# Reading mutations in a minibinder against a DUF2813 protein

The target is a DUF2813 domain-containing protein from Gammaproteobacteria, possibly just one domain of it. Its binding site combines helices and loops, with hydrophobic, polar and charged side chains.

Target sequence: MYLERIEVKGFRGINRLSLGLDHTTVLIGENTWGKSSLLRALWCLLGQNAEPYQFGAEDFHRPEDPELAPARHLQLVLTFCEHRPQMCQHSRRLARLCPAWVLHKDKFNRIHYRASAELLEDGTVATLHDFLDGVGKSLPIANAHELVCMLITMNPVFRLRDARTARNGVETLQWGDLSEYRLNELAE

Starting binder, 93 residues: HLEEEVKRLAKEINELIEELEEAIEDLKEELAEDDEDNEGVMAFVEQIEERFEMLKELFEFVKNSDLSNKEKIKTFQNVIARLKVLISIVKQL

The two are predicted to dock like this:
Amino acid sequence: MYLERIEVKGFRGINRLSLGLDHTTVLIGENTWGKSSLLRALWCLLGQNAEPYQFGAEDFHRPEDPELAPARHLQLVLTFCEHRPQMCQHSRRLARLCPAWVLHKDKFNRIHYRASAELLEDGTVATLHDFLDGVGKSLPIANAHELVCMLITMNPVFRLRDARTARNGVETLQWGDLSEYRLNELAE
Amino acid sequence: HLEEEVKRLAKEINELIEELEEAIEDLKEELAEDDEDNEGVMAFVEQIEERFEMLKELFEFVKNSDLSNKEKIKTFQNVIARLKVLISIVKQL
């Protein structure tokens, strides 16, 4: 499986963004484009811990216009795609492991993982992790926590920290290939 | 004492490495005897093995590093959590 898409709503510097990704996607640009918030979202969900991320009040989008209220809802959706069409349908073992696979019209199965939060009136943050069907409705998944841990472990996000590349101020995120980044992460 | 905790976590990591190696071997034997087409499962097992090799290399690098004991503890706890997830995945397949 690989990370195909990230959708962001109400998170830090991003009001709304939908971005398609591939194995070689590199984010280049100044942080004023919401790039740091996008990298933060990927880091929070896939890189920081082996457990589902818990949102804090600082994660909610704050409009630049002071007359506009801060967001009280945020949502991140990660879409994972299988490498070849219908692999889940040809294996009972894979189908049993992950009940969140959704078959699309292009014959590829996808997992739609949603991490969301509400900023409650008492100032506490309620975090939710769930899985969506092909039309964006929550699936009844009994083992959702274990499934999120699996996605994090199989799709880790690491920061490239080679001293030569770090001097250029460019960060690279990579999915599904740990061998290139593991030593650079420890050096910091 | 932090130094004792580092040694305890390293021992747990070595035990989990042995457990995962055995679980992968058992799964591969089971898949070889199965009548089903296991191409998709074998491709996923290869991804699991890639993640496992990375965790072993991360462990050895940190173990032999001059990082503080506090930093070693944090990294080792993360390695343990990820190894436990991989073991759980392999046993569910």
């Amino acid at each position: 499986m690989y990370l195909e898409r990230i959708e962001v709503k109400g998170f830090r510097g991003i009001n709304r963004l939908s971005l398609g990704l591939d194995h070689t996607t590199v984010l280049i640009g100044e942080n004023t484009w919401g790039k740091s918030s996008l990298l933060r979202a990927l880091w929070c969900l896939l890189g920081q811990n082996a457990e589902p991320y818990q949102f804090g009040a600082e994660d909610f989008h704050r409009p630049e216009d002071p007359e506009l209220a801060p967001a009280r809802h945020l949502q991140l959706v990660l879409t994972f795609c299988e490498h070849r069409p219908q692999m889940c349908q040809h294996s009972r073992r894979l189908a049993r492991l992950c009940p969140a696979w959704v078959l699309h019209k292009d014959k590829f199965n996808r997992i739609h993982y949603r991490a969301s939060a509400e900023l409650l009136e008492d100032g506490t943050v309620a975090t939710l992790h769930d899985f969506l069907d092909g039309v964006g409705k929550s699936l009844p998944i009994a083992n959702a926590h274990e499934l999120v841990c699996m996605l994090i472990t199989m799709n880790p996000v690491f920061r490239l920290r080679d001293a030569r590349t770090a001097r250029n101020g460019v960060e690279t995120l990579q999915w599904g290939d740990l061998s290139e980044y593991r030593l650079n992460e420890l050096a910091e | 004492h932090l130094e004792e905790e580092v040694k305890r976590l390293a021992k747990e990591i070595n035990e989990l490495i042995e457990e995962l190696e055995e679980a992968i071997e058992d799964l591969k034997e089971e898949l070889a005897e199965d009548d089903e087409d296991n191409e998709g499962v074998m491709a996923f097992v290869e991804q699991i093995e890639e993640r496992f090799e990375m965790l072993k290399e991360l462990f050895e690098f940190v173990k032999n590093s001059d990082l503080s004991n506090k930093e070693k503890i944090k990294t080792f706890q993360n390695v343990i959590a990820r190894l436990k997830v991989l073991i759980s995945i392999v046993k569910q397949l």

All structures and binding effects here are computational predictions, with no experimental measurements behind them. Each mutant is built from, and compared with, the best design so far, called the incumbent. Mutations are always in the binder, and target residues are identified as such.

## Mutant 1

Problem: What does Glu36→Asp + Phe44→Thr + Leu86→Gly do to the starting design?

Solution: Predicted binding is much weaker, and the starting design stays. No reliable bound structure emerges. Originally, Phe44 in helix 2 rests against target Met1, Leu94, Leu97 and Met154, and Leu86 in helix 3 against target Thr153, while Glu36 only grazes the target. Shrinking two hydrophobic side chains probably hollows out the interface, although no single mutation can be blamed.

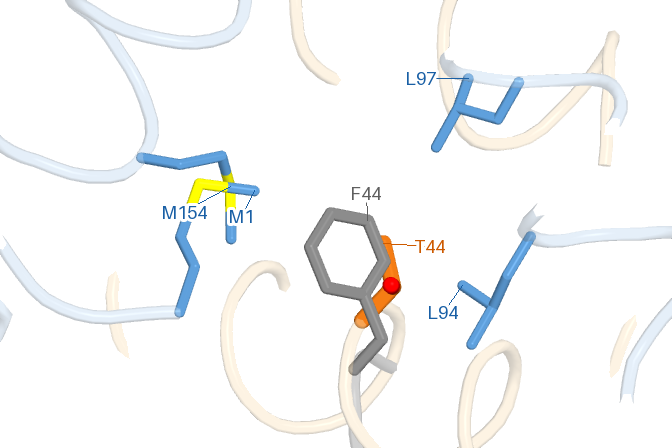
Phe44→Thr, overlaid on the earlier pose near target Met1, Leu94, Leu97 and Met154, with the old side chain gray, the new orange and target residues blue. In every panel, a dashed line is a polar contact in that particular model; some don't hold up in repeat predictions, and the text doesn't count them.

## Mutant 2

Problem: How does Glu30→Arg + Gly40→Tyr fare?

Solution: Predicted binding is stronger, making this the incumbent. Gly40 in helix 2 hardly reaches the target, whereas tyrosine lays its ring against target Met87 and His90. Loop residue 30 trades a salt bridge with target Arg93 for a like-charge encounter. Elsewhere, binder Arg51 pairs with target Asp177 and binder Arg82 gains backbone hydrogen bonds, while Val41 and Leu93 lose some contacts. Tyrosine is the likelier benefit, but it is not tested alone.

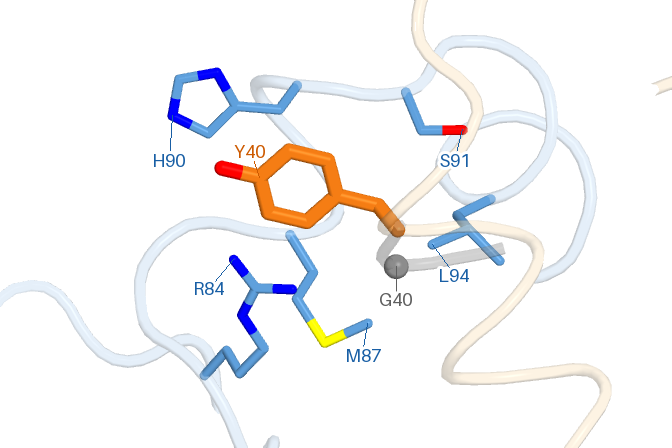
Gly40→Tyr beside target Met87, His90 and Leu94.

## Mutant 3

Problem: What follows from Ile48→Lys + Glu71→Lys?

Solution: The pair is expected to reduce affinity sharply and is discarded. The complex cannot be modelled with confidence. Ile48 in helix 2 had leaned on target Met154, while Glu71 in helix 3 had no lasting contact. Placing a charge against methionine is the more obvious suspect.

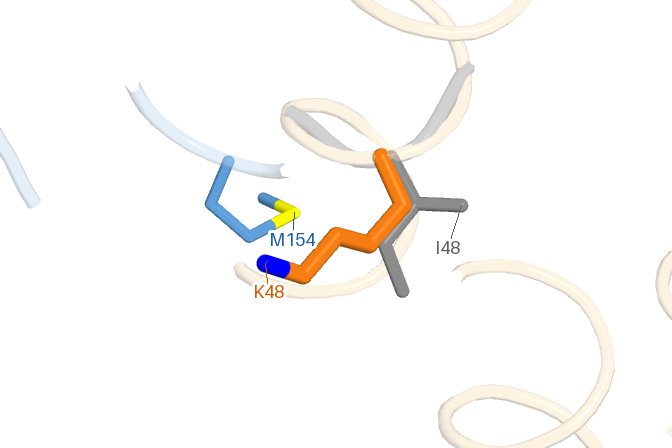
Ile48→Lys, overlaid on the earlier pose beside target Met154.

## Mutant 4

Problem: How does Asn38→Ser + Phe61→Tyr + Leu86→His compare?

Solution: Predicted affinity is about the same, so the incumbent stays. Ser38 gives up a glancing contact with target Arg93. Tyr61 in helix 2 newly touches target Leu160 and hydrogen-bonds to the backbone of target Arg161. His86 still lies against target Thr153, suggesting that this position tolerates some polarity. Nearby gains and losses may cancel: binder Asp37 gains a salt bridge and Glu39 loses one.

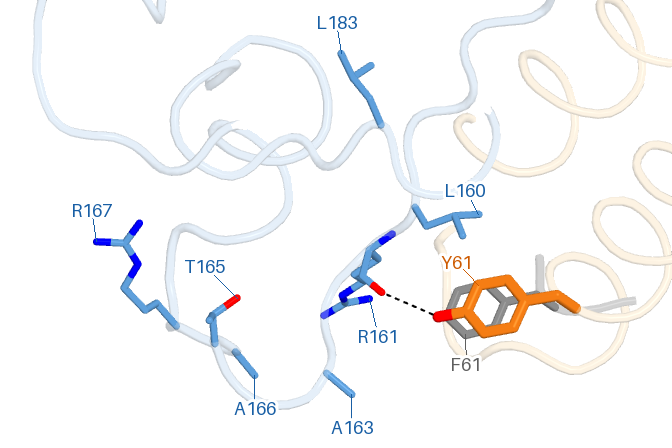
Phe61→Tyr near target Leu160 and Arg161.

## Mutant 5

Problem: What is the effect of Leu67→Phe, in a binder loop?

Solution: Predicted binding is essentially unchanged, and the mutation is dropped. Neither side chain makes a steady target contact, so the larger hydrophobic group apparently adds nothing.

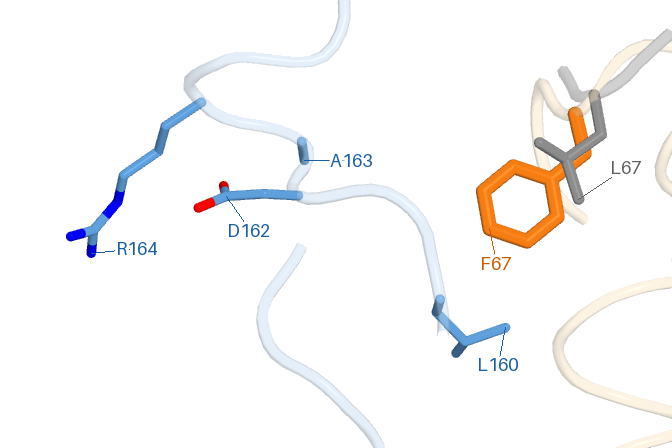
Leu67→Phe near target Leu160, Asp162 and Arg164.

## Mutant 6

Problem: Where does Tyr40→Gly + Gln47→Glu + Ile89→Leu leave the design?

Solution: Predicted affinity holds roughly level, and the incumbent remains. Gly40 surrenders the ring's packing on target Met87 and His90. Glu47 keeps a hydrogen bond to the target Met1 backbone but loses one to target His83. Leu89 in helix 3 meets target Leu97, Met150 and Met154, just as isoleucine does. A level result can hide opposing effects.

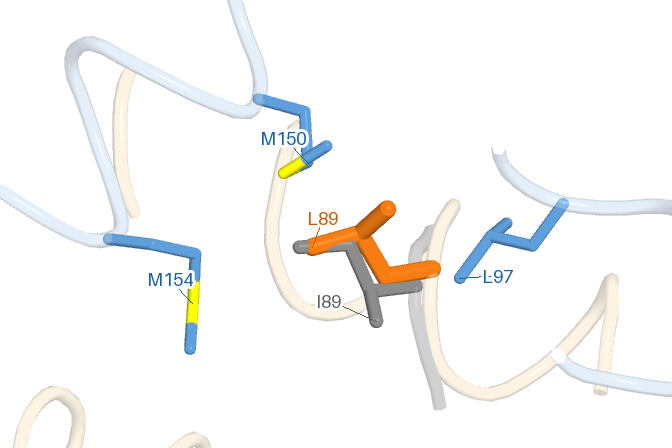
Ile89→Leu among target Leu97, Met150 and Met154.

## Mutant 7

Problem: What does Gln47→Ile do in helix 2?

Solution: It is predicted to weaken binding and is not kept. Isoleucine packs against target Met154 but cannot make glutamine's hydrogen bonds to target His83 and the Met1 backbone. Binder Phe44 also loses touch with target Met1, and binder Arg51 with target Asp177. This position seems to favor a polar side chain.

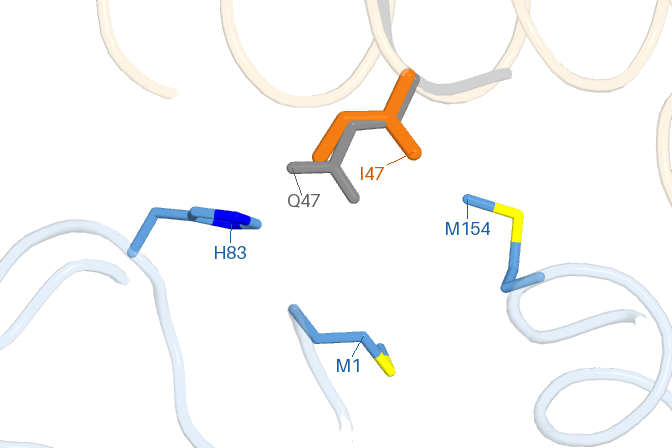
Gln47→Ile near target Met1, His83 and Met154.

## Mutant 8

Problem: And what about Gln47→Glu alone?

Solution: This mutation is expected to enhance affinity and becomes the incumbent. Glutamate retains the hydrogen bond to the target Met1 backbone, while the bond to target His83 and binder Arg51's salt bridge both go. The contacts alone do not explain the gain, though a negative charge may suit the target's amino terminus. In hindsight, losing Tyr40 may have masked this benefit in mutant 6, but Leu89 was present too.

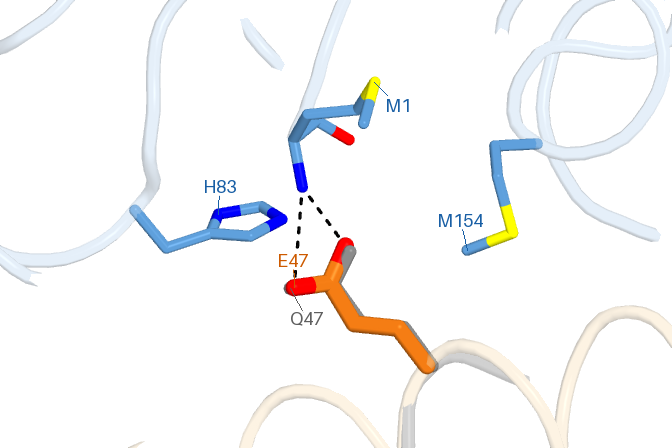
Gln47→Glu near target Met1, His83 and Met154.

## Mutant 9

Problem: What comes of Leu31→Pro + Leu67→Tyr + Ile80→Val?

Solution: Predicted affinity is higher, and all three mutations carry forward. Unlike leucine or phenylalanine, Tyr67 engages target Arg161, packing against it and hydrogen-bonding to its backbone, plausibly through the hydroxyl. Pro31 gives up a loop contact with target Arg93, and position 80 stays clear of the target. Binder Glu36 and Asp37 gain hydrogen bonds to target His90 and Ser91, respectively, while binder Glu39 loses its salt bridge. The credit cannot be divided.

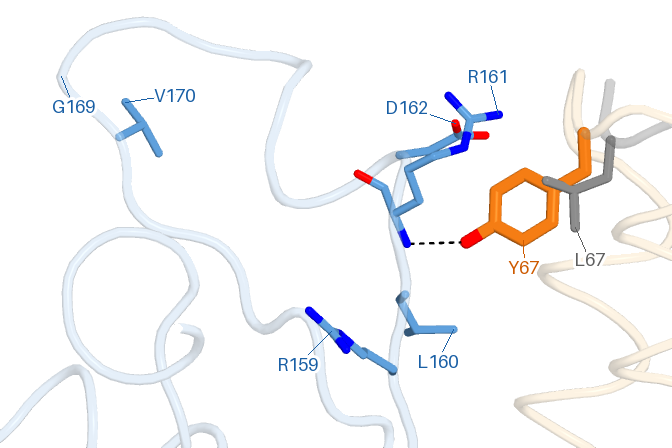
Leu67→Tyr beside target Leu160, Arg161 and Asp162.

## Mutant 10

Problem: How does Ser65→Tyr + Arg82→Thr + Leu93→Gln perform?

Solution: The combination is predicted to impair binding severely and is set aside. No dependable binding arrangement is found. In the incumbent, Arg82 in helix 3 hydrogen-bonds to the backbones of target Leu46 and Ile152 and lies against target Phe158, a reach that short threonine probably lacks. The binder's terminal Leu93 touches target Arg93, while Ser65 has no steady partner. Any of the three mutations could contribute.

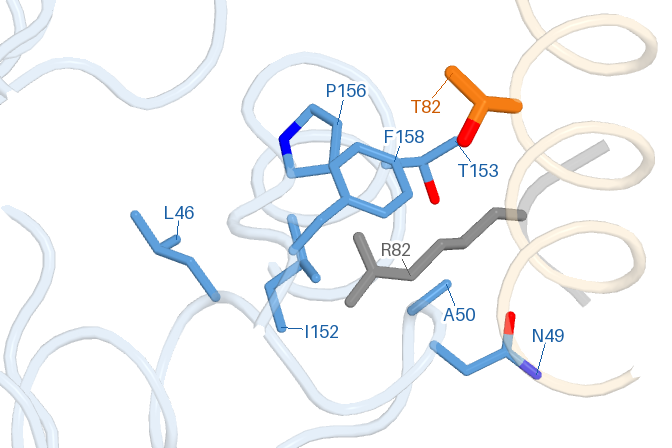
Arg82→Thr near target Leu46, Ile152 and Phe158.

## Mutant 11

Problem: What happens with Asp37→Lys + Phe44→Lys + Leu93→His?

Solution: Predicted affinity is far lower, leaving the incumbent in place. The mutant has no convincing docked structure. Asp37 in helix 2 had formed a salt bridge with target Arg93 and hydrogen bonds to target Ser91 and the Arg92 backbone. Lysine there would face like charges, and Lys44 would bring charge into the hydrophobic patch. Both plausibly hurt, and the share of His93 is unknown.

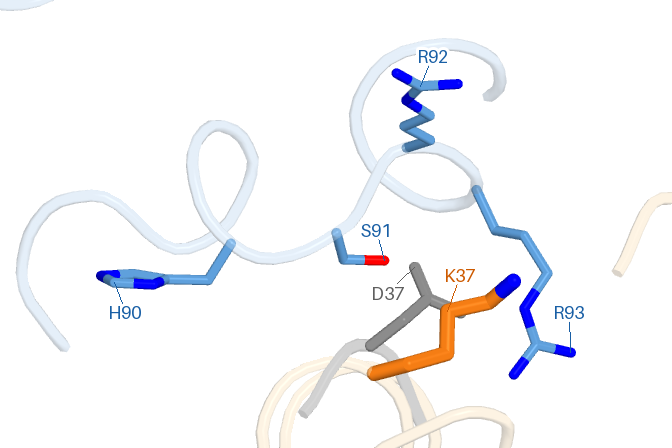
Asp37→Lys, overlaid on the earlier pose near target Ser91, Arg92 and Arg93.

## Mutant 12

Problem: What does Ala43→Leu change in helix 2?

Solution: Predicted binding hardly moves, so alanine stays. Alanine just brushes target Arg84 and Met87, whereas leucine packs against that arginine. The contact may be too peripheral to matter.

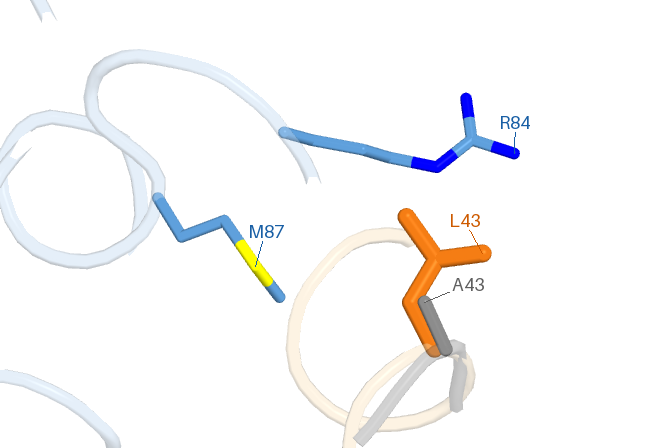
Ala43→Leu beside target Arg84 and Met87.

## Mutant 13

Problem: What is the outcome of Arg51→Glu, also in helix 2?

Solution: This one mutation is predicted to weaken binding drastically and is rejected. The model no longer places the binder confidently. Arg51 had packed against target Met154 and hydrogen-bonded to the backbones of target Met1 and Met154. Glutamate is shorter and cannot donate hydrogen bonds to backbone carbonyls, which probably explains the loss. It may also repel binder Glu47, one turn away.

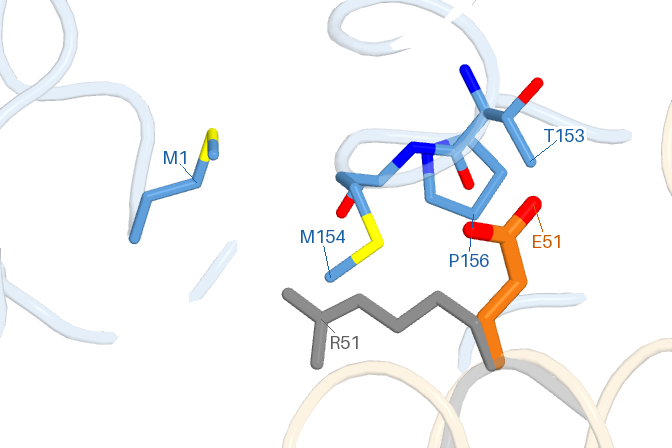
Arg51→Glu, overlaid on the earlier pose near target Met1, Met154 and Pro156.

## Mutant 14

Problem: How does Ala43→Asp fare?

Solution: Predicted affinity is comparable to that of the incumbent, which is retained. Aspartate turns alanine's faint contact with target Arg84 into a salt bridge, and binder Tyr40 hydrogen-bonds to the same arginine. Since leucine is also neutral, this may be an exposed edge where water competes for new contacts.

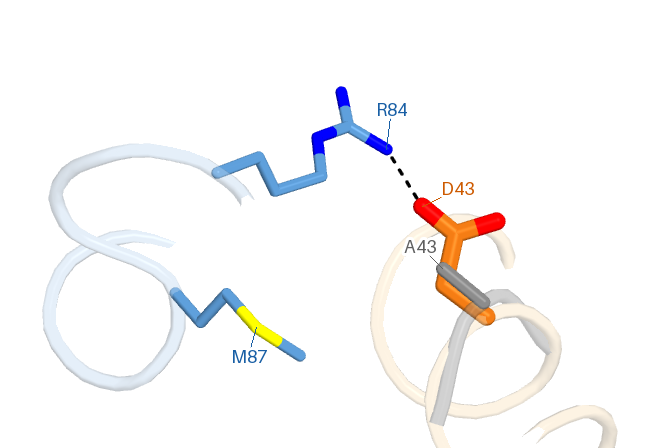
Ala43→Asp beside target Arg84 and Met87.

## Mutant 15

Problem: What results from Arg82→Leu + Ser88→Ala in helix 3?

Solution: Predicted binding is much the same, and neither mutation is adopted. Leu82 loses arginine's backbone hydrogen bonds but packs against target Thr153, Pro156 and Phe158. Ala88 gives up only a marginal contact with target Glu146. Hydrophobic packing apparently can replace the hydrogen bonds, so their loss alone probably does not explain mutant 10.

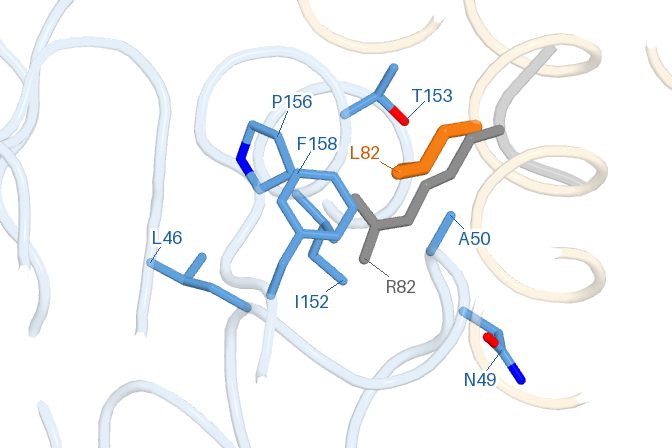
Arg82→Leu near target Thr153, Pro156 and Phe158.

## Mutant 16

Problem: What does Glu39→Tyr + Phe44→Arg + Phe61→Tyr do?

Solution: Predicted binding is far weaker, and the incumbent stands. No trustworthy complex emerges. Glu39 had only skimmed target Arg84, and Phe61 had touched target Leu160, with tyrosine already tolerated there in mutant 4. Suspicion therefore falls on Arg44, which replaces the ring lying against target Leu94, Leu97 and Met154 with a charge.

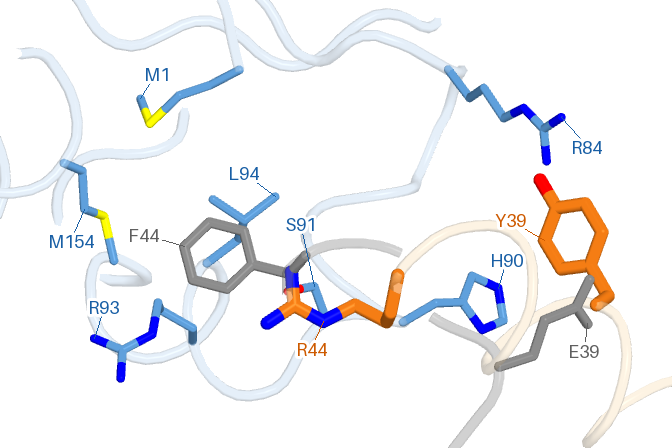
Phe44→Arg and Glu39→Tyr near target Arg84, Leu94 and Met154.

## What the predictions favor

The best design is mutant 9, carrying Glu30→Arg + Leu31→Pro + Gly40→Tyr + Gln47→Glu + Leu67→Tyr + Ile80→Val. Its interface is modelled confidently, and its predicted binding is much stronger than the starting design's.

Final binder: HLEEEVKRLAKEINELIEELEEAIEDLKERPAEDDEDNEYVMAFVEEIEERFEMLKELFEFVKNSDYSNKEKIKTFQNVVARLKVLISIVKQL

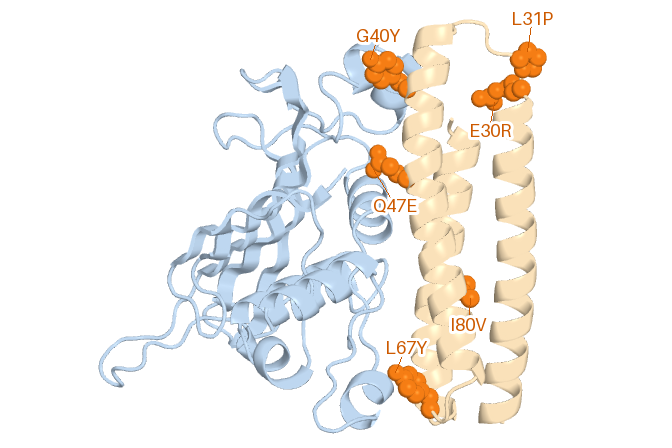
The final complex, with the target pale blue, the binder pale orange and side chains that differ from the start as orange spheres.

The predictions favor a hydrophobic center: binder Val41, Phe44, Ile48, Val85, Leu86 and Ile89 covering target Leu94, Leu97, Cys149, Met150, Thr153 and Met154. Every mutant that puts a polar or charged residue at binder position 44 or 48 fares far worse, although each carries other mutations too.

Around that center, single mutations give the clearest evidence, favoring binder Arg51 and Glu47 against the target backbone. Binder Tyr40 on target Met87 and His90, Tyr67 on target Arg161, and Asp37 opposite target Arg93 are supported only in combinations. Binder position 82 appears to accept arginine or leucine, and position 43 is indifferent among the residues tried.

The predictions argue against charge in the hydrophobic center, glutamate at binder position 51, isoleucine at 47 and probably lysine at 37. They also caution against treating every added contact as a gain.